Side-chain choices for a minibinder against a Thalassobaculum PAS domain

The site on this PAS domain-containing protein from Thalassobaculum posed a problem of mixed chemistry. It lay mostly across β-strands, where nonpolar side chains sat among charged ones and exposed backbone groups. A binder had to cover the nonpolar surface while leaving the polar groups either a partner or access to water.

The target sequence was: MTTVSCIRTAALKPRARAFADYWLSLPRTDLIPYRRDFEPGALAGILNTFLIFEIVAPDHFLVRLAGTTVIEHYGREITGQNYLDFRTPQERPITRAAMTLIATHPCGQLVSQAVRTGDGKGRISESFGLPMRDDAGRATLLYYQVDDIRLDDFKTREERYLLEKKTAIRHFIDIGNGIPDFPQVGTLS

The starting design, a 64-residue minibinder, was: MNFDFLKGFTEDELKDMYEQLKEIFEGDTDLAAEYDPEVLAQKREVYDFLTDLFENGLYEEPFQ

Folding the sequences together gives this model.
């Protein structure tokens, strides 16, 4: 018997758990809730750690909103840009495929990434993504809570920049339709 | 598990990651409880790999 992590019982870091619990509380007609019912005030203490994408086309993941902590790590405003352009040529197709499955399977996604920060240190960071329907009812939005390195760990703005980022672990979370078969995910027994 | 994601990081950067993982698995806090069991199992594999690298003297040969 294979154990599959589901969103209701998955062990998640505190901010991701708060996001998951709020997301679960939203009204929905199927597995995916609607953007219009998402109230920013409900997550006011952690919204600075959010990254929201819109799948505009199969190869176009538009950054709709980046919280202030996320902007600090990029060192520039990223809203309006295609997230896939930030990935290396090797990572781009895998990233596109995995993020598409969040919306289309649908499912949650946990990501662990090995990073280099501007202070010269190596770190492992976590992100958690869930789908959301746009105002037209299409499952085109991806909401990520990014549980990156705390800003007060750095002496300067430049020290917090993410200079290298390699995906270490992708793990899909069951939100009611199981998890997808994804060849880059580790083996399940 | 594939460890290619670690290529291109310096020894000092890998050591930083090792110490972070060590705190999760060997620290006095309940940090491991914050992770999905499958994610934690994969983090254990990374930790075991880095333990061999730094504590068992394997680093110099594979990365030279």
């Amino acid at each position: 018997m294979t154990t599959v992590s589901c969103i209701r019982t998955a062990a998640l870091k505190p901010r991701a758990r708060a996001f998951a619990d709020y997301w679960l509380s939203l009204p929905r007609t199927d597995l995916i809730p609607y953007r219009r019912d998402f109230e920013p005030g409900a997550l006011a203490g952690i919204l600075n750690t959010f990254l929201i994408f819109e799948i505009v086309a199969p190869d176009h993941f538009l950054v709709r909103l980046a919280g202030t902590t996320v902007i600090e790590h990029y060192g520039r405003e990223i809203t309006g840009q295609n997230y896939l352009d930030f990935r290396t040529p090797q990572e781009r197709p895998i990233t596109r495929a995995a993020m598409t499955l969040i919306a289309t399977h649908p499912c949650g996604q946990l990501v662990s990434q090995a990073v280099r920060t501007g202070d010269g240190k190596g770190r492992i960071s976590e992100s958690f993504g869930l789908p959301m329907r746009d105002d037209a009812g299409r499952a085109t939005l991806l909401y990520y809570q990014v549980d990156d390195i705390r800003l007060d760990d750095f002496k300067t703005r430049e020290e917090r920049y993410l200079l290298e980022k390699k995906t270490a672990i992708r793990h899909f979370i069951d939100i009611g339709n199981g998890i997808p078969d994804f060849p880059q995910v580790g083996t399940l027994s | 598990m594939n460890f290619d994601f670690l290529k291109g990081f310096t020894e000092d950067e890998l050591k930083d990651m090792y110490e972070q993982l060590k705190e999760i698995f060997e620290g006095d806090t309940d940090l491991a409880a914050e992770y999905d069991p499958e994610v934690l199992a994969q983090k254990r594999e990374v930790y075991d790999f880095l333990t061999d690298l730094f504590e068992n003297g394997l680093y110099e040969e594979p990365f030279q």

All structures and binding effects described here were predicted by computation, and none was measured in a laboratory. Each mutant was made from the running best, initially the starting design, and compared with it.

1. With Val46→Ile in the binder's second helix, predicted binding to the target improved. Valine had made no lasting contact with the target, whereas isoleucine rested against target Ile169, and binder Val39 also came into contact with that residue. Isoleucine keeps valine's branched, nonpolar shape and adds one carbon, which probably supplied the reach needed to close a small gap. Ile46 was carried forward.

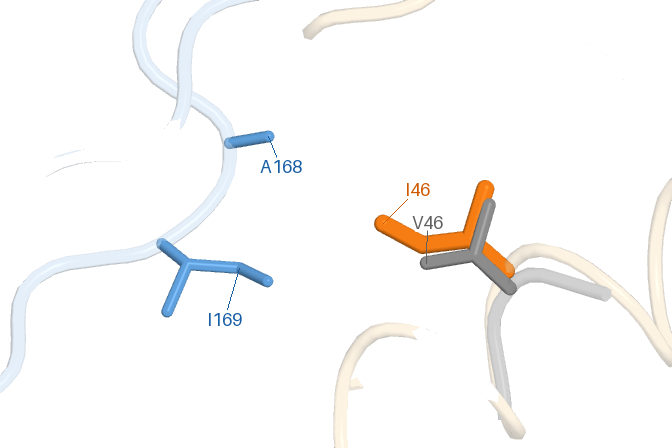
Binder Val46→Ile, with the old side chain in gray, the new one in orange, and target Ala168 and Ile169 in blue. Only one of the repeated predictions is pictured each time, with dashes for its possible hydrogen bonds; a bond that most other predictions lack is treated as absent in the text.

2. Carrying Lys43→Glu, also in the second helix, the design was predicted to be a far weaker binder than the running best. The lysine had formed a salt bridge with target Glu126 and a hydrogen bond with target Ser112. With glutamate, the binder could not be placed reliably on the target. The likely reason was that reversing the charge turned an attraction into repulsion between neighboring carboxylates. Lys43 was kept.

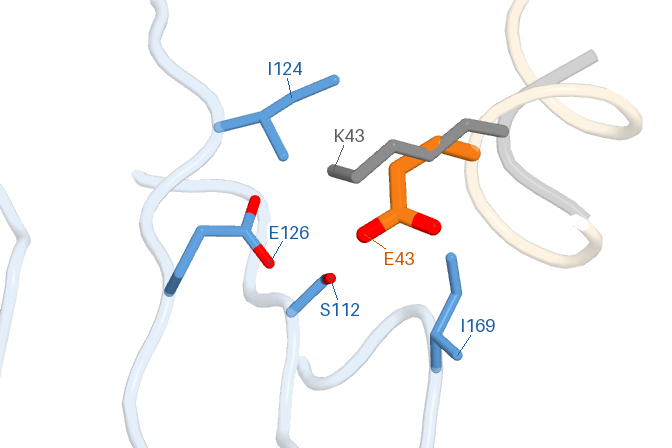
Binder Lys43→Glu, overlaid on the earlier pose, with target Ser112, Ile124, Glu126 and Ile169.

3. In the mutant combining Glu13→Leu and Gln20→Leu, both in the first helix, modelled binding was far weaker than in the running best. Glu13 had lain against target Arg116 and Gly122, forming a salt bridge with the arginine. Gln20 had touched target Ile124 and hydrogen-bonded to its backbone. Leucine offers similar bulk but can make neither polar interaction, which may explain why no dependable complex emerged. The cost could not be divided between the mutations, and both were dropped.

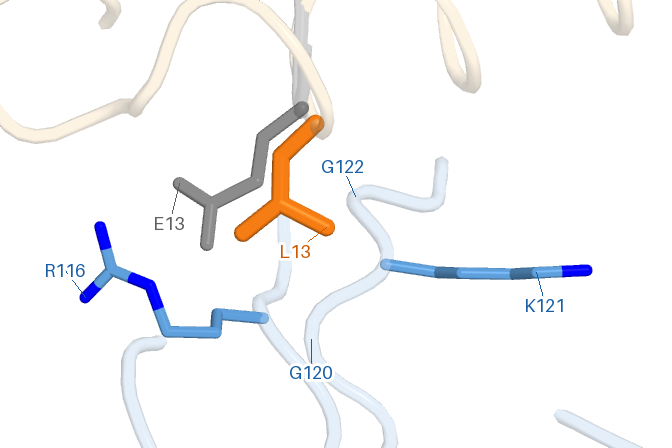
Binder Glu13→Leu, overlaid on the earlier pose, with target Arg116, Gly120, Lys121 and Gly122.

4. In the calculations, Phe9→Val, in the loop before the first helix, appeared to compromise binding severely. The phenylalanine had spread across target Ala114, Val115, Arg116, Glu164 and Lys166, while the valine mutant had no well-defined bound position. An aromatic ring can cover both small nonpolar residues and the hydrocarbon stems of charged ones, and valine was probably too short to span this patch. Phe9 stayed.

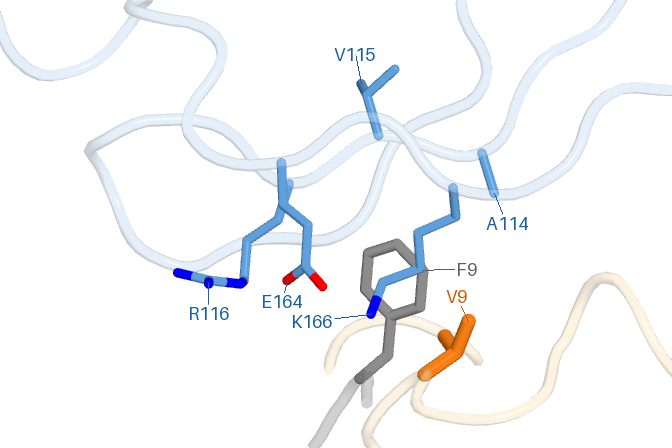
Binder Phe9→Val with target Ala114, Val115, Arg116, Glu164 and Lys166.

5. The mutant with Phe5→Ser in the opening loop and Lys43→Ala in the second helix was expected to bind much less tightly than the running best. Phe5 had covered target Ala114, Thr167 and Ala168, and Lys43 had paired with target Ser112 and Glu126. No convincing bound arrangement was found for the mutant. Serine gave up a broad nonpolar face and alanine gave up a positive charge, so either loss could have been responsible. Neither mutation was retained.

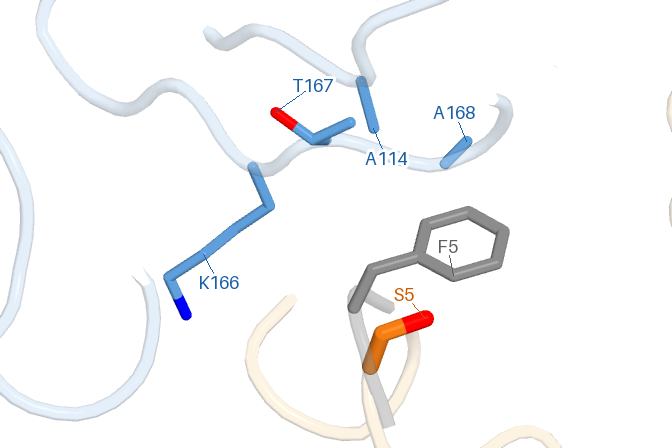
Binder Phe5→Ser, overlaid on the earlier pose, with target Ala114, Lys166, Thr167 and Ala168.

6. Met1→Ile at the binder's N-terminus, together with Gln20→Val in the first helix, was a large predicted setback. Met1 had only grazed target Ala168 and Ile169, and isoleucine similarly brushed target Val185. Valine at position 20 lost the hydrogen bond to the backbone of target Ile124 and scarcely reached that residue. A new salt bridge between binder Glu34 and target Lys13 evidently did not compensate. Losing glutamine's long polar arm seemed the likelier cause, although it was not tested alone. Both mutations were set aside.

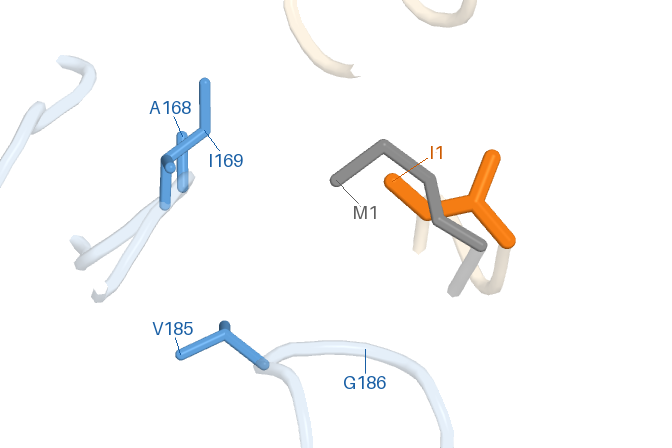
Binder Met1→Ile with target Ala168, Ile169, Val185 and Gly186.

7. When Glu34→Val, in the loop between the first two helices, was made with Pro62→Lys in the third helix, computed binding improved. Glu34 had made backbone-to-backbone hydrogen bonds with target Leu12 and Lys13 and had leaned on Lys13. Valine kept the backbone bond to Leu12 and lay against both residues. Nearby, binder Tyr35 gained a hydrogen bond to target Glu126, binder Asp36 traded contact with target His171 for Ala10, and binder Val39 lost touch with target Ile169. Lys62, like the proline before it, made no persistent target contact. Added nonpolar packing in the loop may have helped, as may removing a proline from a helix. Both mutations entered the running best.

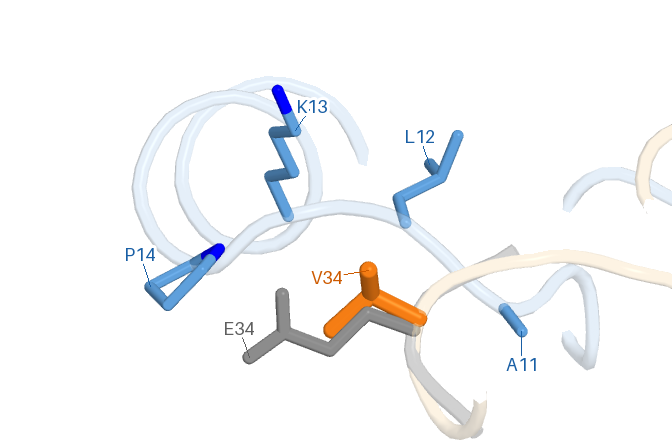
Binder Glu34→Val with target Ala11, Leu12, Lys13 and Pro14.

8. Carrying the reversion Val34→Glu and the second-helix mutation Leu53→Ala, the design was predicted to bind about as well as the running best. Glutamate regained the backbone bond to target Lys13 and gave up packing against target Leu12, while neighboring contacts largely returned to their earlier pattern. Neither residue at position 53 engaged the target steadily. Unless the mutations offset each other, position 34 accepted either side chain, as might suit a residue that bonds through its backbone. This also cautioned against crediting the previous gain to valine alone. The running best was unchanged.

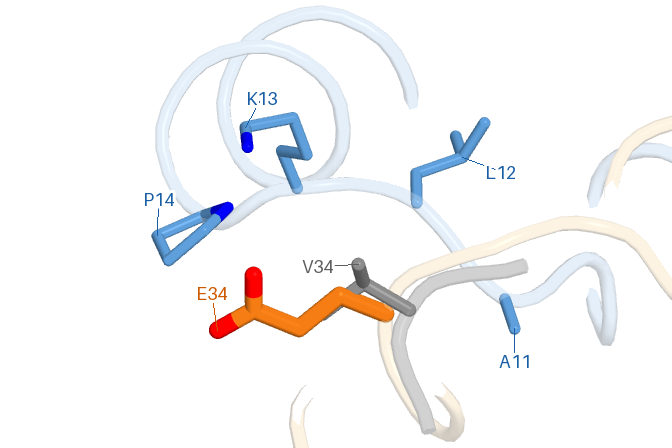
Binder Val34→Glu with target Ala11, Leu12, Lys13 and Pro14.

9. In the mutant with Glu38→Val and Asp48→Glu, both in the second helix, predicted binding was weaker than in the running best. Valine lay against target His171 as glutamate had, and position 48 had no stable target contact before or after. Binder Val34 lost its packing with target Leu12, binder Tyr35 its hydrogen bond to target Glu126, and binder Asp36 its contact with target Ala10. The previous mutant had lost these too without a net penalty, so the contacts did not explain the result. Valine's poor fit to helical backbones was one possibility. Neither mutation was kept.

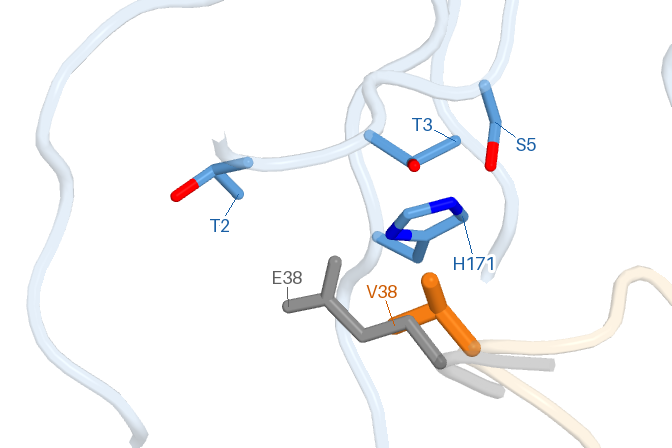
Binder Glu38→Val with target Thr2, Thr3, Ser5 and His171.

10. According to the modelling, Met17→Trp in the first helix with Glu38→Gln in the second appeared to weaken binding greatly. Met17 had nestled among target Ala114, Gly122, Arg123 and Ile124, and Glu38 had touched target His171. The mutant yielded no trustworthy complex. Methionine's flexible chain can conform to a surface where a rigid, bulky indole may not fit. Glutamine was the milder change, but its loss of charge could also have contributed. Both were discarded.

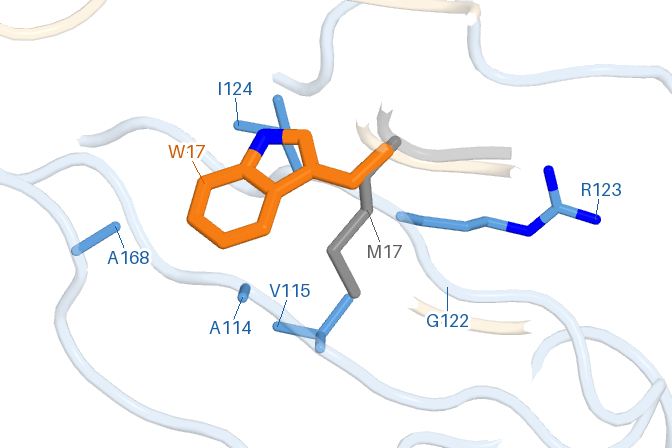
Binder Met17→Trp with target Ala114, Gly122, Arg123 and Ile124.

11. The mutant with Asp36→Pro, in the loop leading into the second helix, and Leu53→Ala within that helix was expected to bind more tightly than the running best. Aspartate had hydrogen-bonded to target Ser5 and the backbone of Ala11 while touching Ala10 and Ala11. Proline instead sat against target Leu110 and His171. Binder Val39 exchanged target Leu110 for Ile169, and binder Tyr35 lost its hydrogen bond to target Glu126. Proline's nonpolar ring may have suited this patch while stiffening the loop. Ala53 made no regular target contact and had already appeared in a neutral mutant, which pointed toward proline without isolating it. Both mutations were carried forward.

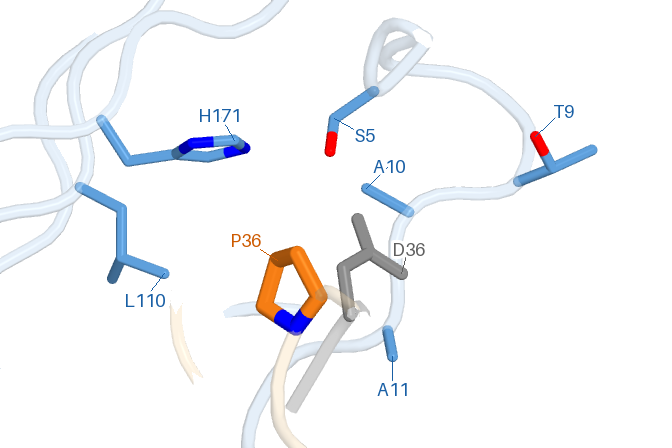
Binder Asp36→Pro with target Ser5, Ala10, Ala11, Leu110 and His171.

12. With Phe9→Tyr in the opening loop and Tyr35→Phe in the loop between the first two helices, predicted binding was badly compromised. Phe9 had occupied the patch around target Val115, Glu164 and Lys166, and Tyr35 had rested on target Lys13 and Glu126. The mutant's placement was too uncertain to assign contacts. An added hydroxyl at position 9 might have been crowded or buried without a partner, while the one removed at position 35 might have suited its charged neighbors. These effects could not be separated, and the original rings stayed.

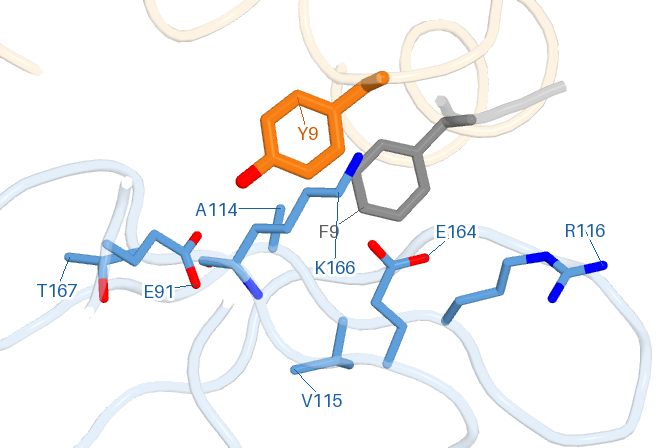
Binder Phe9→Tyr with target Ala114, Val115, Arg116, Glu164 and Lys166.

13. Carrying Phe5→Gln in the opening loop, the design was computed to be a much weaker binder than the running best. The ring had covered target Ala114 and Ala168, whereas glutamine only skimmed target Glu91, Lys166, Thr167, Val185 and Gly186. The binder shifted, bringing its Lys43 against target Ile169 while its Val34 and Val39 lost packing with target Leu12 and Ile169, respectively. Alanines leave room for a large nonpolar partner, a role that neither glutamine nor the earlier serine seemed able to fill. Phe5 was retained.

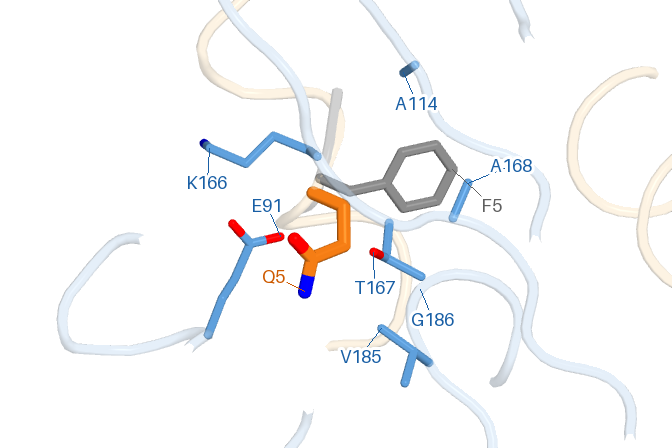
Binder Phe5→Gln with target Ala114, Lys166, Thr167, Ala168 and Val185.

14. In the mutant with Lys7→Asp and Gly8→Tyr, adjacent in the opening loop, modelled binding was far weaker than in the running best. Lys7 had made only glancing contact with target Lys166, and the backbone of Gly8 had hydrogen-bonded to target Arg116. No reliable binding geometry remained. Glycine permits backbone angles that tyrosine disfavors, so the loop may have been distorted, though the charge reversal at position 7 could also have mattered. Neither mutation went forward.

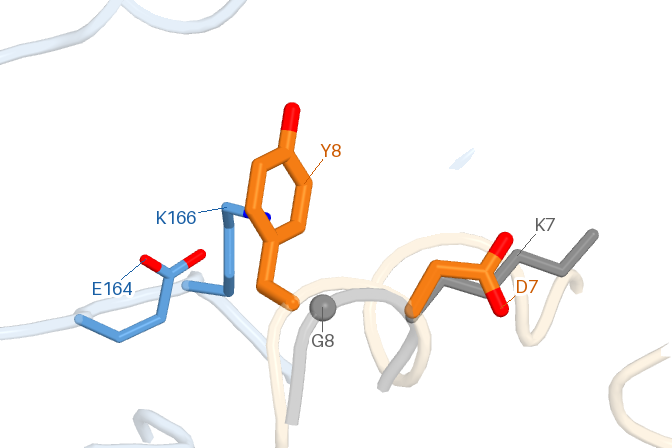
Binder Lys7→Asp and Gly8→Tyr, overlaid on the earlier pose, with target Glu164 and Lys166.

15. Met17→Glu in the first helix, combined with Glu38→Ser in the second, was a major setback for predicted binding. Methionine had fitted against target Ala114 and the stretch from Gly122 to Ile124, and Glu38 had lain on target His171. The mutant could not be positioned with any certainty. Burying a carboxylate in methionine's place would probably have been costly, and serine may have been too short to reach the histidine. Their separate effects were unknown, and both were dropped.

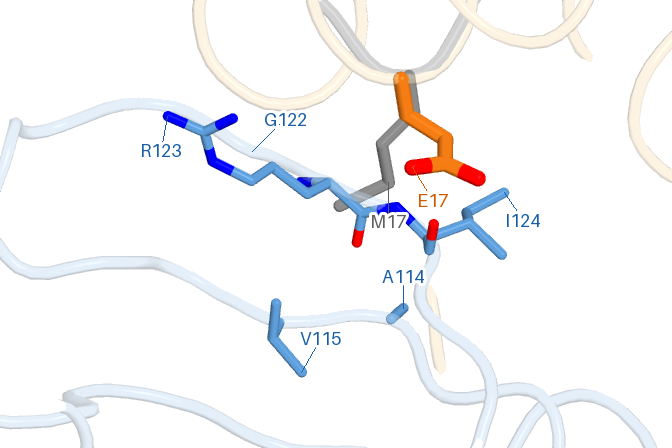
Binder Met17→Glu, overlaid on the earlier pose, with target Ala114, Val115, Gly122, Arg123 and Ile124.

The best design overall was mutant 11, which differed from the start by Glu34→Val, Asp36→Pro, Val46→Ile, Leu53→Ala and Pro62→Lys. It was predicted to bind far better than the starting design, and its interface was modelled with confidence.

Its sequence was: MNFDFLKGFTEDELKDMYEQLKEIFEGDTDLAAVYPPEVLAQKREIYDFLTDAFENGLYEEKFQ

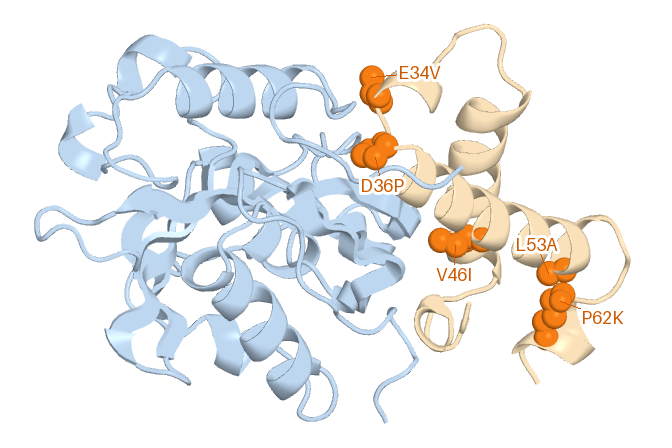
The whole final complex, with the target in pale blue, the binder in pale orange, and side chains that differ from the start as orange spheres.

For this target, the predictions favored a nonpolar core around target Ala114, supplied by binder Phe5, Phe9 and Met17. Single mutations supported both phenylalanines, while the case for flexible methionine rested on paired ones. Around that core they favored matched polar partners, most clearly a positive binder Lys43 facing target Glu126. Paired mutants also suggested keeping binder Glu13 and Gly8 beside target Arg116, and binder Gln20 within reach of the backbone of target Ile124. Further along the binder, the predictions favored Ile46 against target Ile169 and probably Pro36 against target Leu110 and His171, while position 34 seemed to accept valine or glutamate. They argued against shrinking the phenylalanines or making them polar, reversing the charge at position 43 and, less certainly, putting bulk or charge at position 17 or replacing the polar partners with purely nonpolar side chains.